# An antibody Fv against Enhancer of rudimentary homolog

A tyrosine on one helix of the target, Enhancer of rudimentary homolog, marks this site: loops from both the heavy chain (HC) and the light chain (LC) of the Fv meet on it. The rest of the site combines hydrophobic and charged helical residues with a short loop. All structures and changes in binding described here are computed predictions, not experimental observations.

Target sequence: MSHTILLVQQQVKKPESRVWADYETLNQCLEGVCKIYEEQLKQQNPTAPTITYDISQLFKFIDQLADLSCLEFHPATGTYVPHTKDWIKENIYALLRNQAGQ

Starting design: VH: QVQLQQSGPRLVRPSQTLSLTCAISGDSISKGNFSWSWIRQSPSRGLEWLGRTYTQGNWEDDYAVSVKSRITVNPDTSRNQFTLQLNSVTPEDTALYYCARRDGGPRKPGNHFPYWGQGTLVTVSS VL: QSALTQPASVSGSPGQSITISCTGTSSDVGRYHAVSWYQQHPDKAPKVLLYEVSTRPSGVSSRFSGSKSGNTASLTISGLQAEDQADYHCSSLDKSMLHVFGGGTKLTVL

Backbone model:
Amino acid sequence: MSHTILLVQQQVKKPESRVWADYETLNQCLEGVCKIYEEQLKQQNPTAPTITYDISQLFKFIDQLADLSCLEFHPATGTYVPHTKDWIKENIYALLRNQAGQ
Amino acid sequence: QVQLQQSGPRLVRPSQTLSLTCAISGDSISKGNFSWSWIRQSPSRGLEWLGRTYTQGNWEDDYAVSVKSRITVNPDTSRNQFTLQLNSVTPEDTALYYCARRDGGPRKPGNHFPYWGQGTLVTVSS
Amino acid sequence: QSALTQPASVSGSPGQSITISCTGTSSDVGRYHAVSWYQQHPDKAPKVLLYEVSTRPSGVSSRFSGSKSGNTASLTISGLQAEDQADYHCSSLDKSMLHVFGGGTKLTVL
């Protein structure tokens, strides 16, 4: 179990755009990042029956964020391991590819 | 059936703007699950992705670093087409130009091009 | 200068297997499971043979297979046939999800 804390800042000059979220697992945290983008798409396309995108659109959204990082709890050491935007993107790709294969 | 039909001049003089059009039939350019790309091919560089446009409410663009200062890809929703403009061309821009569609889906990786136009050989010469 | 390195040419006889390599970096081929392969006959647009390293679209022969190890992807064509004579291009996504291509490989069938 990898209890995970997500930090997001959407815009550089708007500290009110900072969001923290707490997840039971790393995979739930990675899903949460996808859902942030999906909610933005729903707002932009309120009449669309489904939300579709490719992962490059998600990664462009992630790259436009002022900050994105997470802290993954490691029970063996009792510490949180920080992960950067690039790490998060790579692990989202792996997550979504596994889900498409299922 | 989706088809991409290209048009535009085949000869462009140095320092001028290269303009090509890709007309789409069988689907709408305004669907949010597709992206519309220009790719060129030359003997010296092989295939080279240049850029794309797509919409998720608003139109977004992505361009290759090598041409980013000179390129524009524009949608034309009323004519169901998109265009390439490449400014300040040199003979190095001589190439076979293709338009292509990349498909998306719910969280789909989206990493290949199943549909291509027929190609337009553009020569940049005096 | 292409972003990905392919041999300029390969050759083989009918019935043989050949392999075409595509070498990138840890920022592209080695970063994502996103390598695609395209076959291009003279005067034709490229046609996708494989995507996501090894997935074949409907209608592509099982003689075409793909693999990846580290920063190098491979296309293998088994049971080589005369119609396989063509140019072959690999592509990947870089870490910004922009498309990068190899320089192409001319396959000659003897």

Residues are numbered sequentially along each chain, not by an antibody scheme.

## The HC loops and the target's short loop

HC Y54S, in CDR-H2, is predicted to be neutral relative to the starting design. The tyrosine rests against target Gln57, whereas serine hydrogen-bonds to it, perhaps an even trade. Neighbouring HC Gln56 also changes hydrogen-bond partners, leaving target Thr52 and Gln57 for Tyr37. The starting design remains the running best.

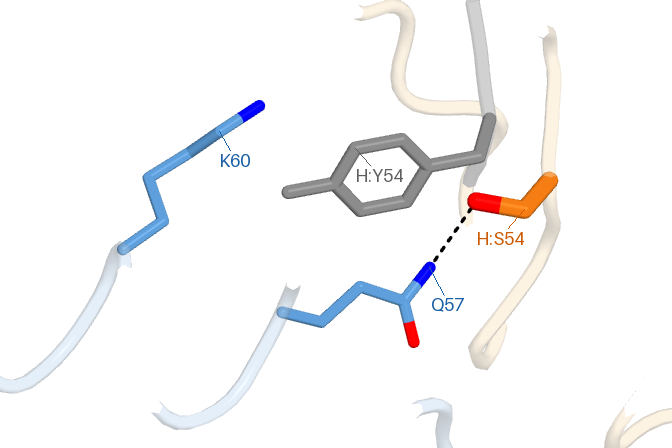
HC Y54S near target Gln57 and Lys60, with the old side chain gray, the new one orange and target residues blue. The close-ups each come from a single predicted structure, whose polar contacts are dashed; the discussion ignores those that don't recur across predictions.

With HC P106Q, in CDR-H3, predicted binding is much stronger. Proline only lies against target Thr52, while glutamine keeps that contact and adds a hydrogen bond to the backbone of Tyr53. The target's loop probably rewards a polar side chain that can reach its main chain, and removing the proline ring may also let CDR-H3 relax. This variant becomes the running best.

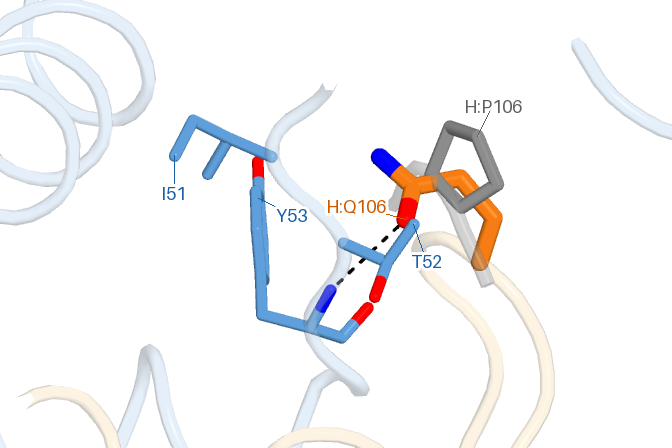
HC P106Q beside target Ile51, Thr52 and Tyr53.

HC D103S, earlier in CDR-H3, is predicted to be harmless but brings no gain, and is not kept. Neither side chain holds a lasting contact with the target. The pose shifts, with HC Arg52 gaining a salt bridge to target Asp54 as HC Gln106 lets go of Thr52 and Tyr53, changes that may cancel.

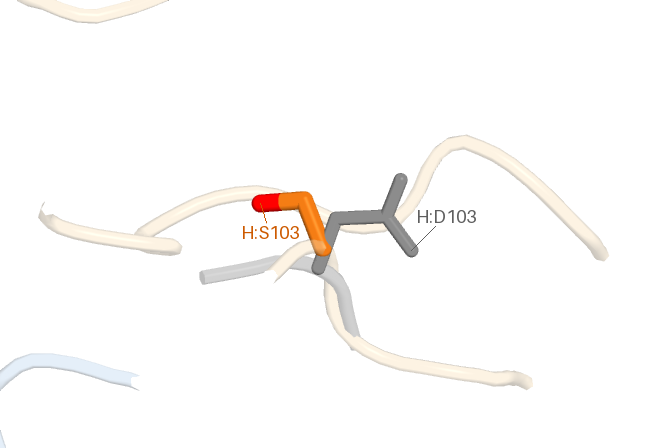
HC D103S, with the old binder laid onto the new pose and no target residue close enough to draw.

The CDR-H3 variant HC P109N is predicted to bind far more weakly and is dropped. Proline only grazes target Asp54, Ile55, Ser56 and Tyr93, and asparagine sits more firmly on Ile55, so the local contacts do not explain the loss. The proline's value may lie in shaping the loop.

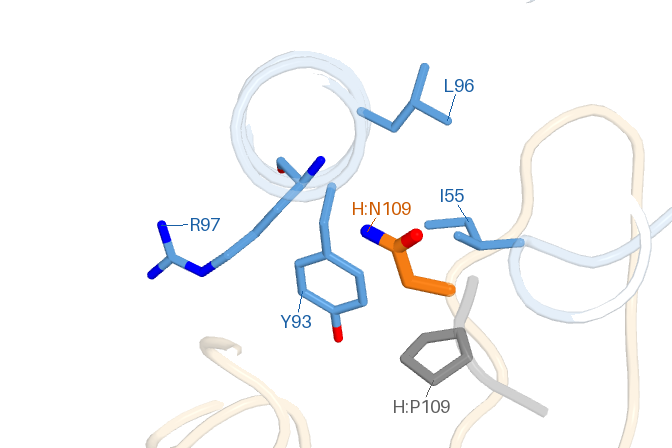
HC P109N among target Ile55, Tyr93, Leu96 and Arg97.

Predicted binding is about the same with HC G104I, also in CDR-H3. Glycine just brushes target Asp54, while isoleucine covers Thr52, Tyr53 and Asp54. That extra packing may be offset in CDR-H2, where HC Gln56 loses target Leu41 and Gln57. The running best is unchanged.

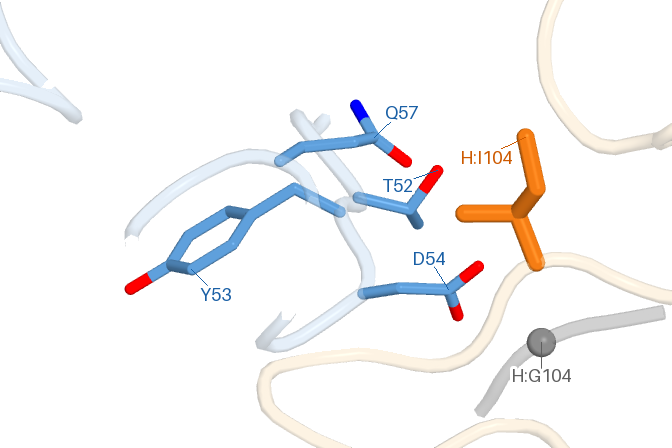
HC G104I with target Thr52, Tyr53, Asp54 and Gln57.

## The LC loops on the target's helices

LC M97Q, in CDR-L3, is predicted to be highly deleterious and is not kept. Methionine nestles against target Ile55, Ser56 and Phe59, a largely hydrophobic patch. The glutamine variant cannot be placed reliably on the target, so its contacts are unknown, but a polar amide is plausibly a poor match for that surface despite its similar length.

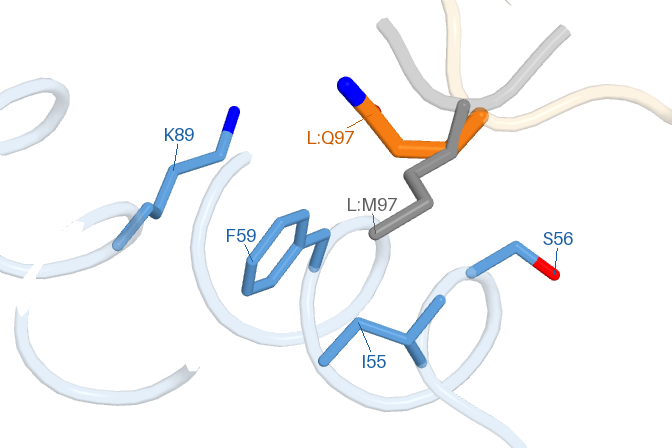
LC M97Q with target Ile55, Ser56, Phe59 and Lys89.

LC H33E, in CDR-L1, is predicted to be harmful, so histidine stays. Both residues lie against target Arg97, and the backbone hydrogen bond from this position moves from target Tyr93 to Arg97. Glutamate forms no salt bridge with the arginine, so it may pay for partly burying a charge with little in return.

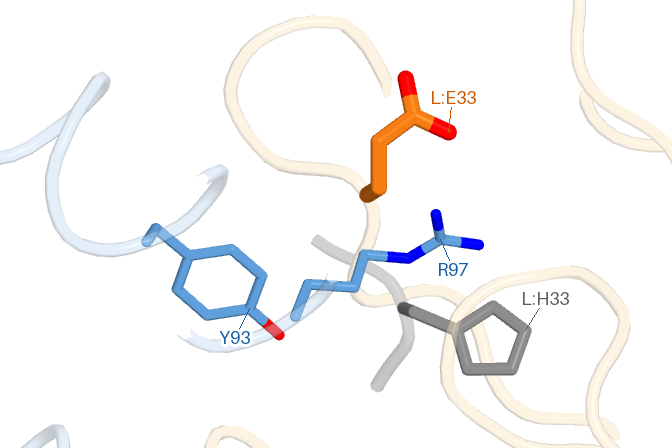
LC H33E next to target Tyr93 and Arg97.

## CDR-H2, CDR-H3 and CDR-L1 around the site

HC Q56Y+N58I+D103S, spanning CDR-H2 and CDR-H3, makes predicted binding much weaker and is set aside. HC Gln56 hydrogen-bonds to target Asn45, Gln57 and the Thr52 backbone. Tyrosine instead bonds to Gln40 and lies against Tyr37, Gln40, Leu41 and Phe61. HC Ile58 loses the asparagine's faint touch on target Gln44, and HC Ser103 scarcely reaches Thr52. Since D103S alone is predicted to be neutral, suspicion falls on the CDR-H2 mutations, though neither is isolated.

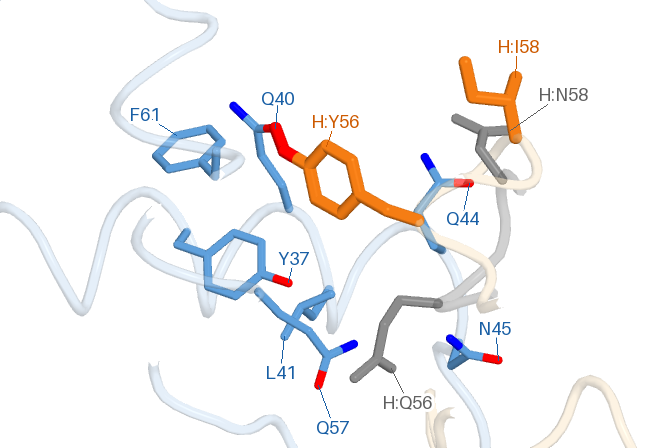
HC Q56Y+N58I with target Tyr37, Gln40, Leu41, Gln44, Asn45, Gln57 and Phe61.

HC Y54Q+R107Y+P109I, in the same loops, is predicted to bind more weakly and is not carried forward. HC Arg107 forms salt bridges with target Glu31 and Glu38, hydrogen-bonds to Tyr53 and Gln99, and leans on Tyr53 and Leu96. Tyrosine trades all this for contact with Ala100. Meanwhile HC Ile109 settles against target Ile55, Tyr93 and Arg97, and HC Gln54 keeps target Gln57 while bonding to Ser56. Lost charge pairing is a likely cause, but the mutations cannot be separated.

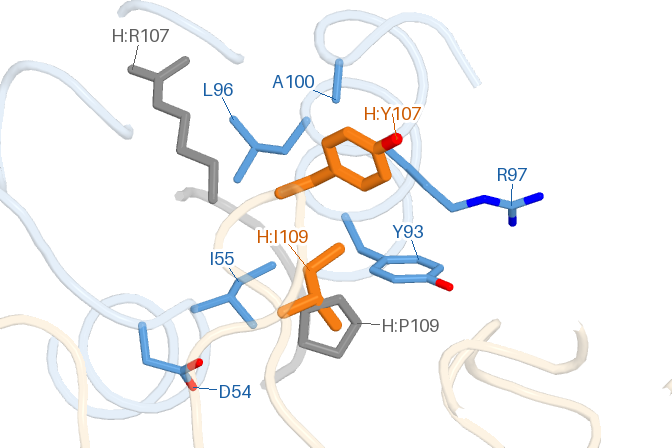
HC R107Y+P109I with target Asp54, Ile55, Tyr93, Leu96, Arg97 and Ala100, the old binder laid onto the new pose.

For LC H33D, in CDR-L1, predicted binding is slightly weaker, and the running best stands. Aspartate stays against target Arg97 and forms a salt bridge with it, but the backbone hydrogen bond to Tyr93 disappears. The bridge may explain why aspartate fares a little better than glutamate, yet neither acid matches histidine.

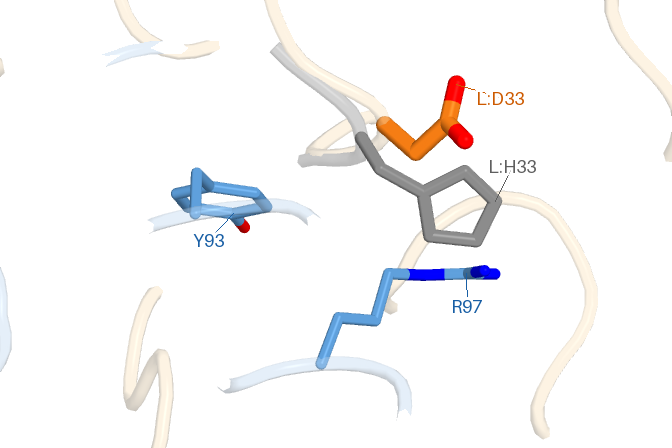
LC H33D with target Tyr93 and Arg97, the old binder laid onto the new pose.

HC R107L, in CDR-H3, is predicted to be very harmful and is discarded. No dependable pose emerges for this variant. Leucine could in principle supply hydrophobic contact, but it cannot pair with target Glu31 and Glu38 as arginine does. Together with the tyrosine-bearing variant, this suggests that the acidic patch calls for a long, positively charged side chain.

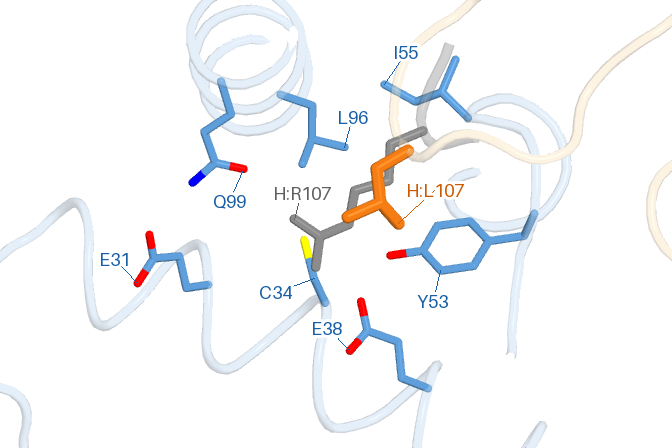
HC R107L with target Glu31, Cys34, Glu38, Tyr53, Ile55, Leu96 and Gln99.

In CDR-H2, HC Q56T is predicted to be deleterious, so glutamine is retained. Threonine preserves the contact with target Leu41 and the backbone hydrogen bond to Asn45, but loses the bonds to Gln57 and the Thr52 backbone. It is probably too short to reach them.

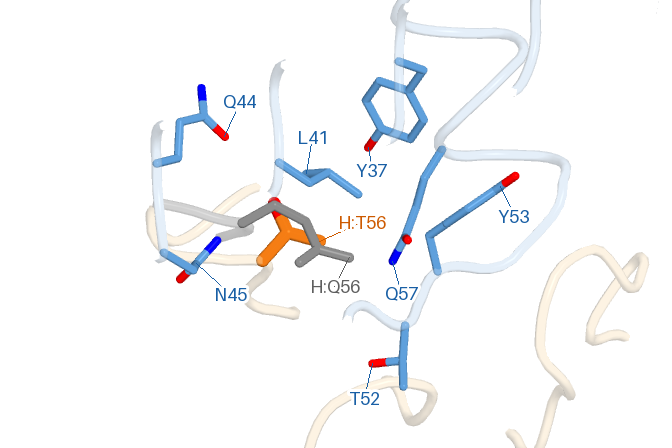
HC Q56T with target Tyr37, Leu41, Gln44, Asn45, Thr52, Tyr53 and Gln57.

## The CDR-H2 turn and the flanks of CDR-H3

HC G57P+G104I+N111H is predicted to bind more tightly and becomes the running best. In CDR-H2, Pro57 rests on target Asn45, and in CDR-H3, Ile104 rests on target Asp54, where the glycines make only glancing contact. HC position 111 has no persistent partner before or after, and the pose shifts. Replacing glycines may stiffen both loops, but no single mutation can take the credit, and G104I alone is predicted to be neutral.

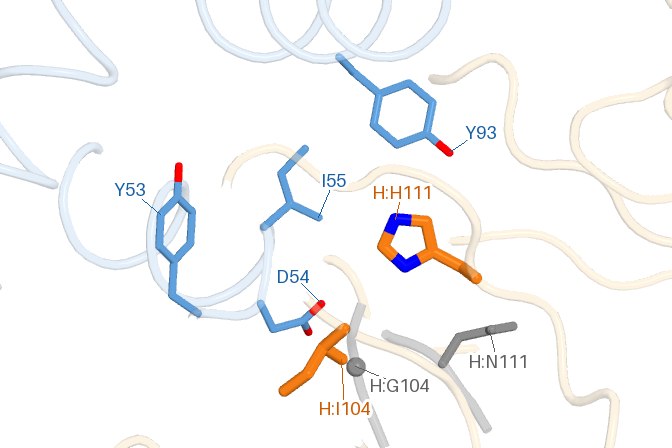
HC G104I+N111H with target Tyr53, Asp54, Ile55 and Tyr93.

Predicted binding is weaker with HC H111E, in CDR-H3, and histidine is kept. Glutamate only skims target Tyr93, where histidine has no stable contact, so direct contacts explain little. Elsewhere HC Arg52 loses target Asp54 and Ser56, and HC Gly105 loses its backbone pairing with Tyr53. The added charge may disturb how the loops sit.

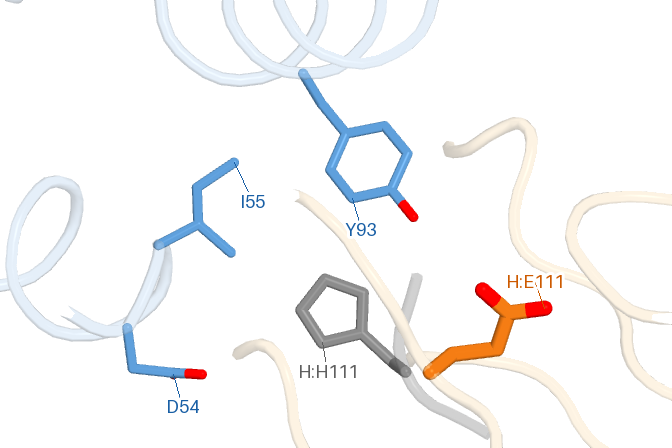
HC H111E near target Asp54, Ile55 and Tyr93.

HC W59A, in CDR-H2, is predicted to be beneficial and joins the running best. Tryptophan makes no sustained target contact, and alanine hardly reaches target Gln57, so the effect is probably indirect. Removing bulk may let the loop resettle: HC Tyr54 gains hydrogen bonds to target Asp54 and Ser56, although HC Arg52 gives up its salt bridge to Asp54.

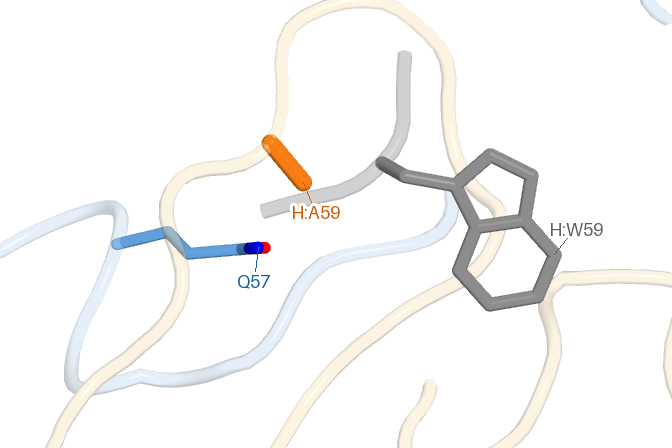
HC W59A near target Gln57, the old binder laid onto the new pose.

HC Q56R, in the same loop, is predicted to be neutral and is not adopted. Arginine keeps the hydrogen bond to the target's Thr52 backbone and lies along that residue, while the bond to Gln57 is lost. A long hydrogen-bond donor appears sufficient here, charged or not.

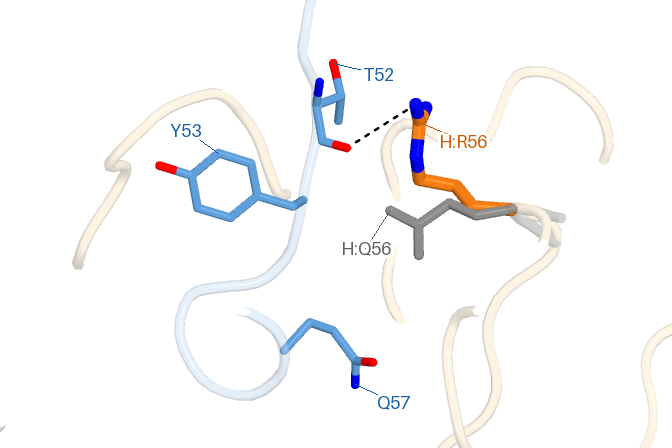
HC Q56R beside target Thr52, Tyr53 and Gln57.

## The whole interface

The best design overall carries HC G57P+W59A+G104I+P106Q+N111H with the LC unchanged. It is predicted to bind far more tightly than the starting design, and its interface is modelled with confidence.

Final design: VH: QVQLQQSGPRLVRPSQTLSLTCAISGDSISKGNFSWSWIRQSPSRGLEWLGRTYTQPNAEDDYAVSVKSRITVNPDTSRNQFTLQLNSVTPEDTALYYCARRDIGQRKPGHHFPYWGQGTLVTVSS VL: QSALTQPASVSGSPGQSITISCTGTSSDVGRYHAVSWYQQHPDKAPKVLLYEVSTRPSGVSSRFSGSKSGNTASLTISGLQAEDQADYHCSSLDKSMLHVFGGGTKLTVL

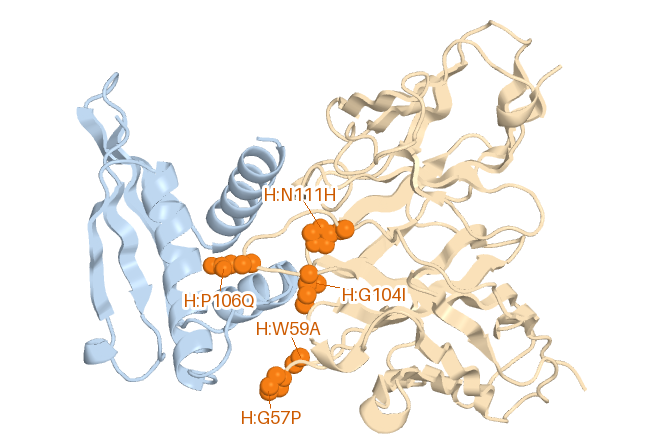
The whole final complex, with the target pale blue, the binder pale orange and side chains that differ from the start as orange spheres.

The predictions favor a CDR-H3 that follows the target's short loop and reaches the acidic helix beside it. HC Ile104 covers target Thr52 to Asp54, and HC Gly105 pairs backbone to backbone with Tyr53. Target Glu38 takes a hydrogen bond from glutamine at HC 106 and a salt bridge from arginine at HC 107.

On the hydrophobic face formed by target Ile55, Phe59 and Tyr93, they favor methionine at LC 97 and proline at HC 109. LC Tyr32 also lies on this face, as does HC His111 in the final pose. In CDR-H2, they favor a long donor at HC 56 and a small residue at HC 59, while HC Glu60 and Asp62, never varied, pair with target Lys60.

The predictions argue against a polar amide at LC 97, acids at LC 33 or HC 111, a shortened side chain at HC 56, and giving up HC Arg107 or Pro109.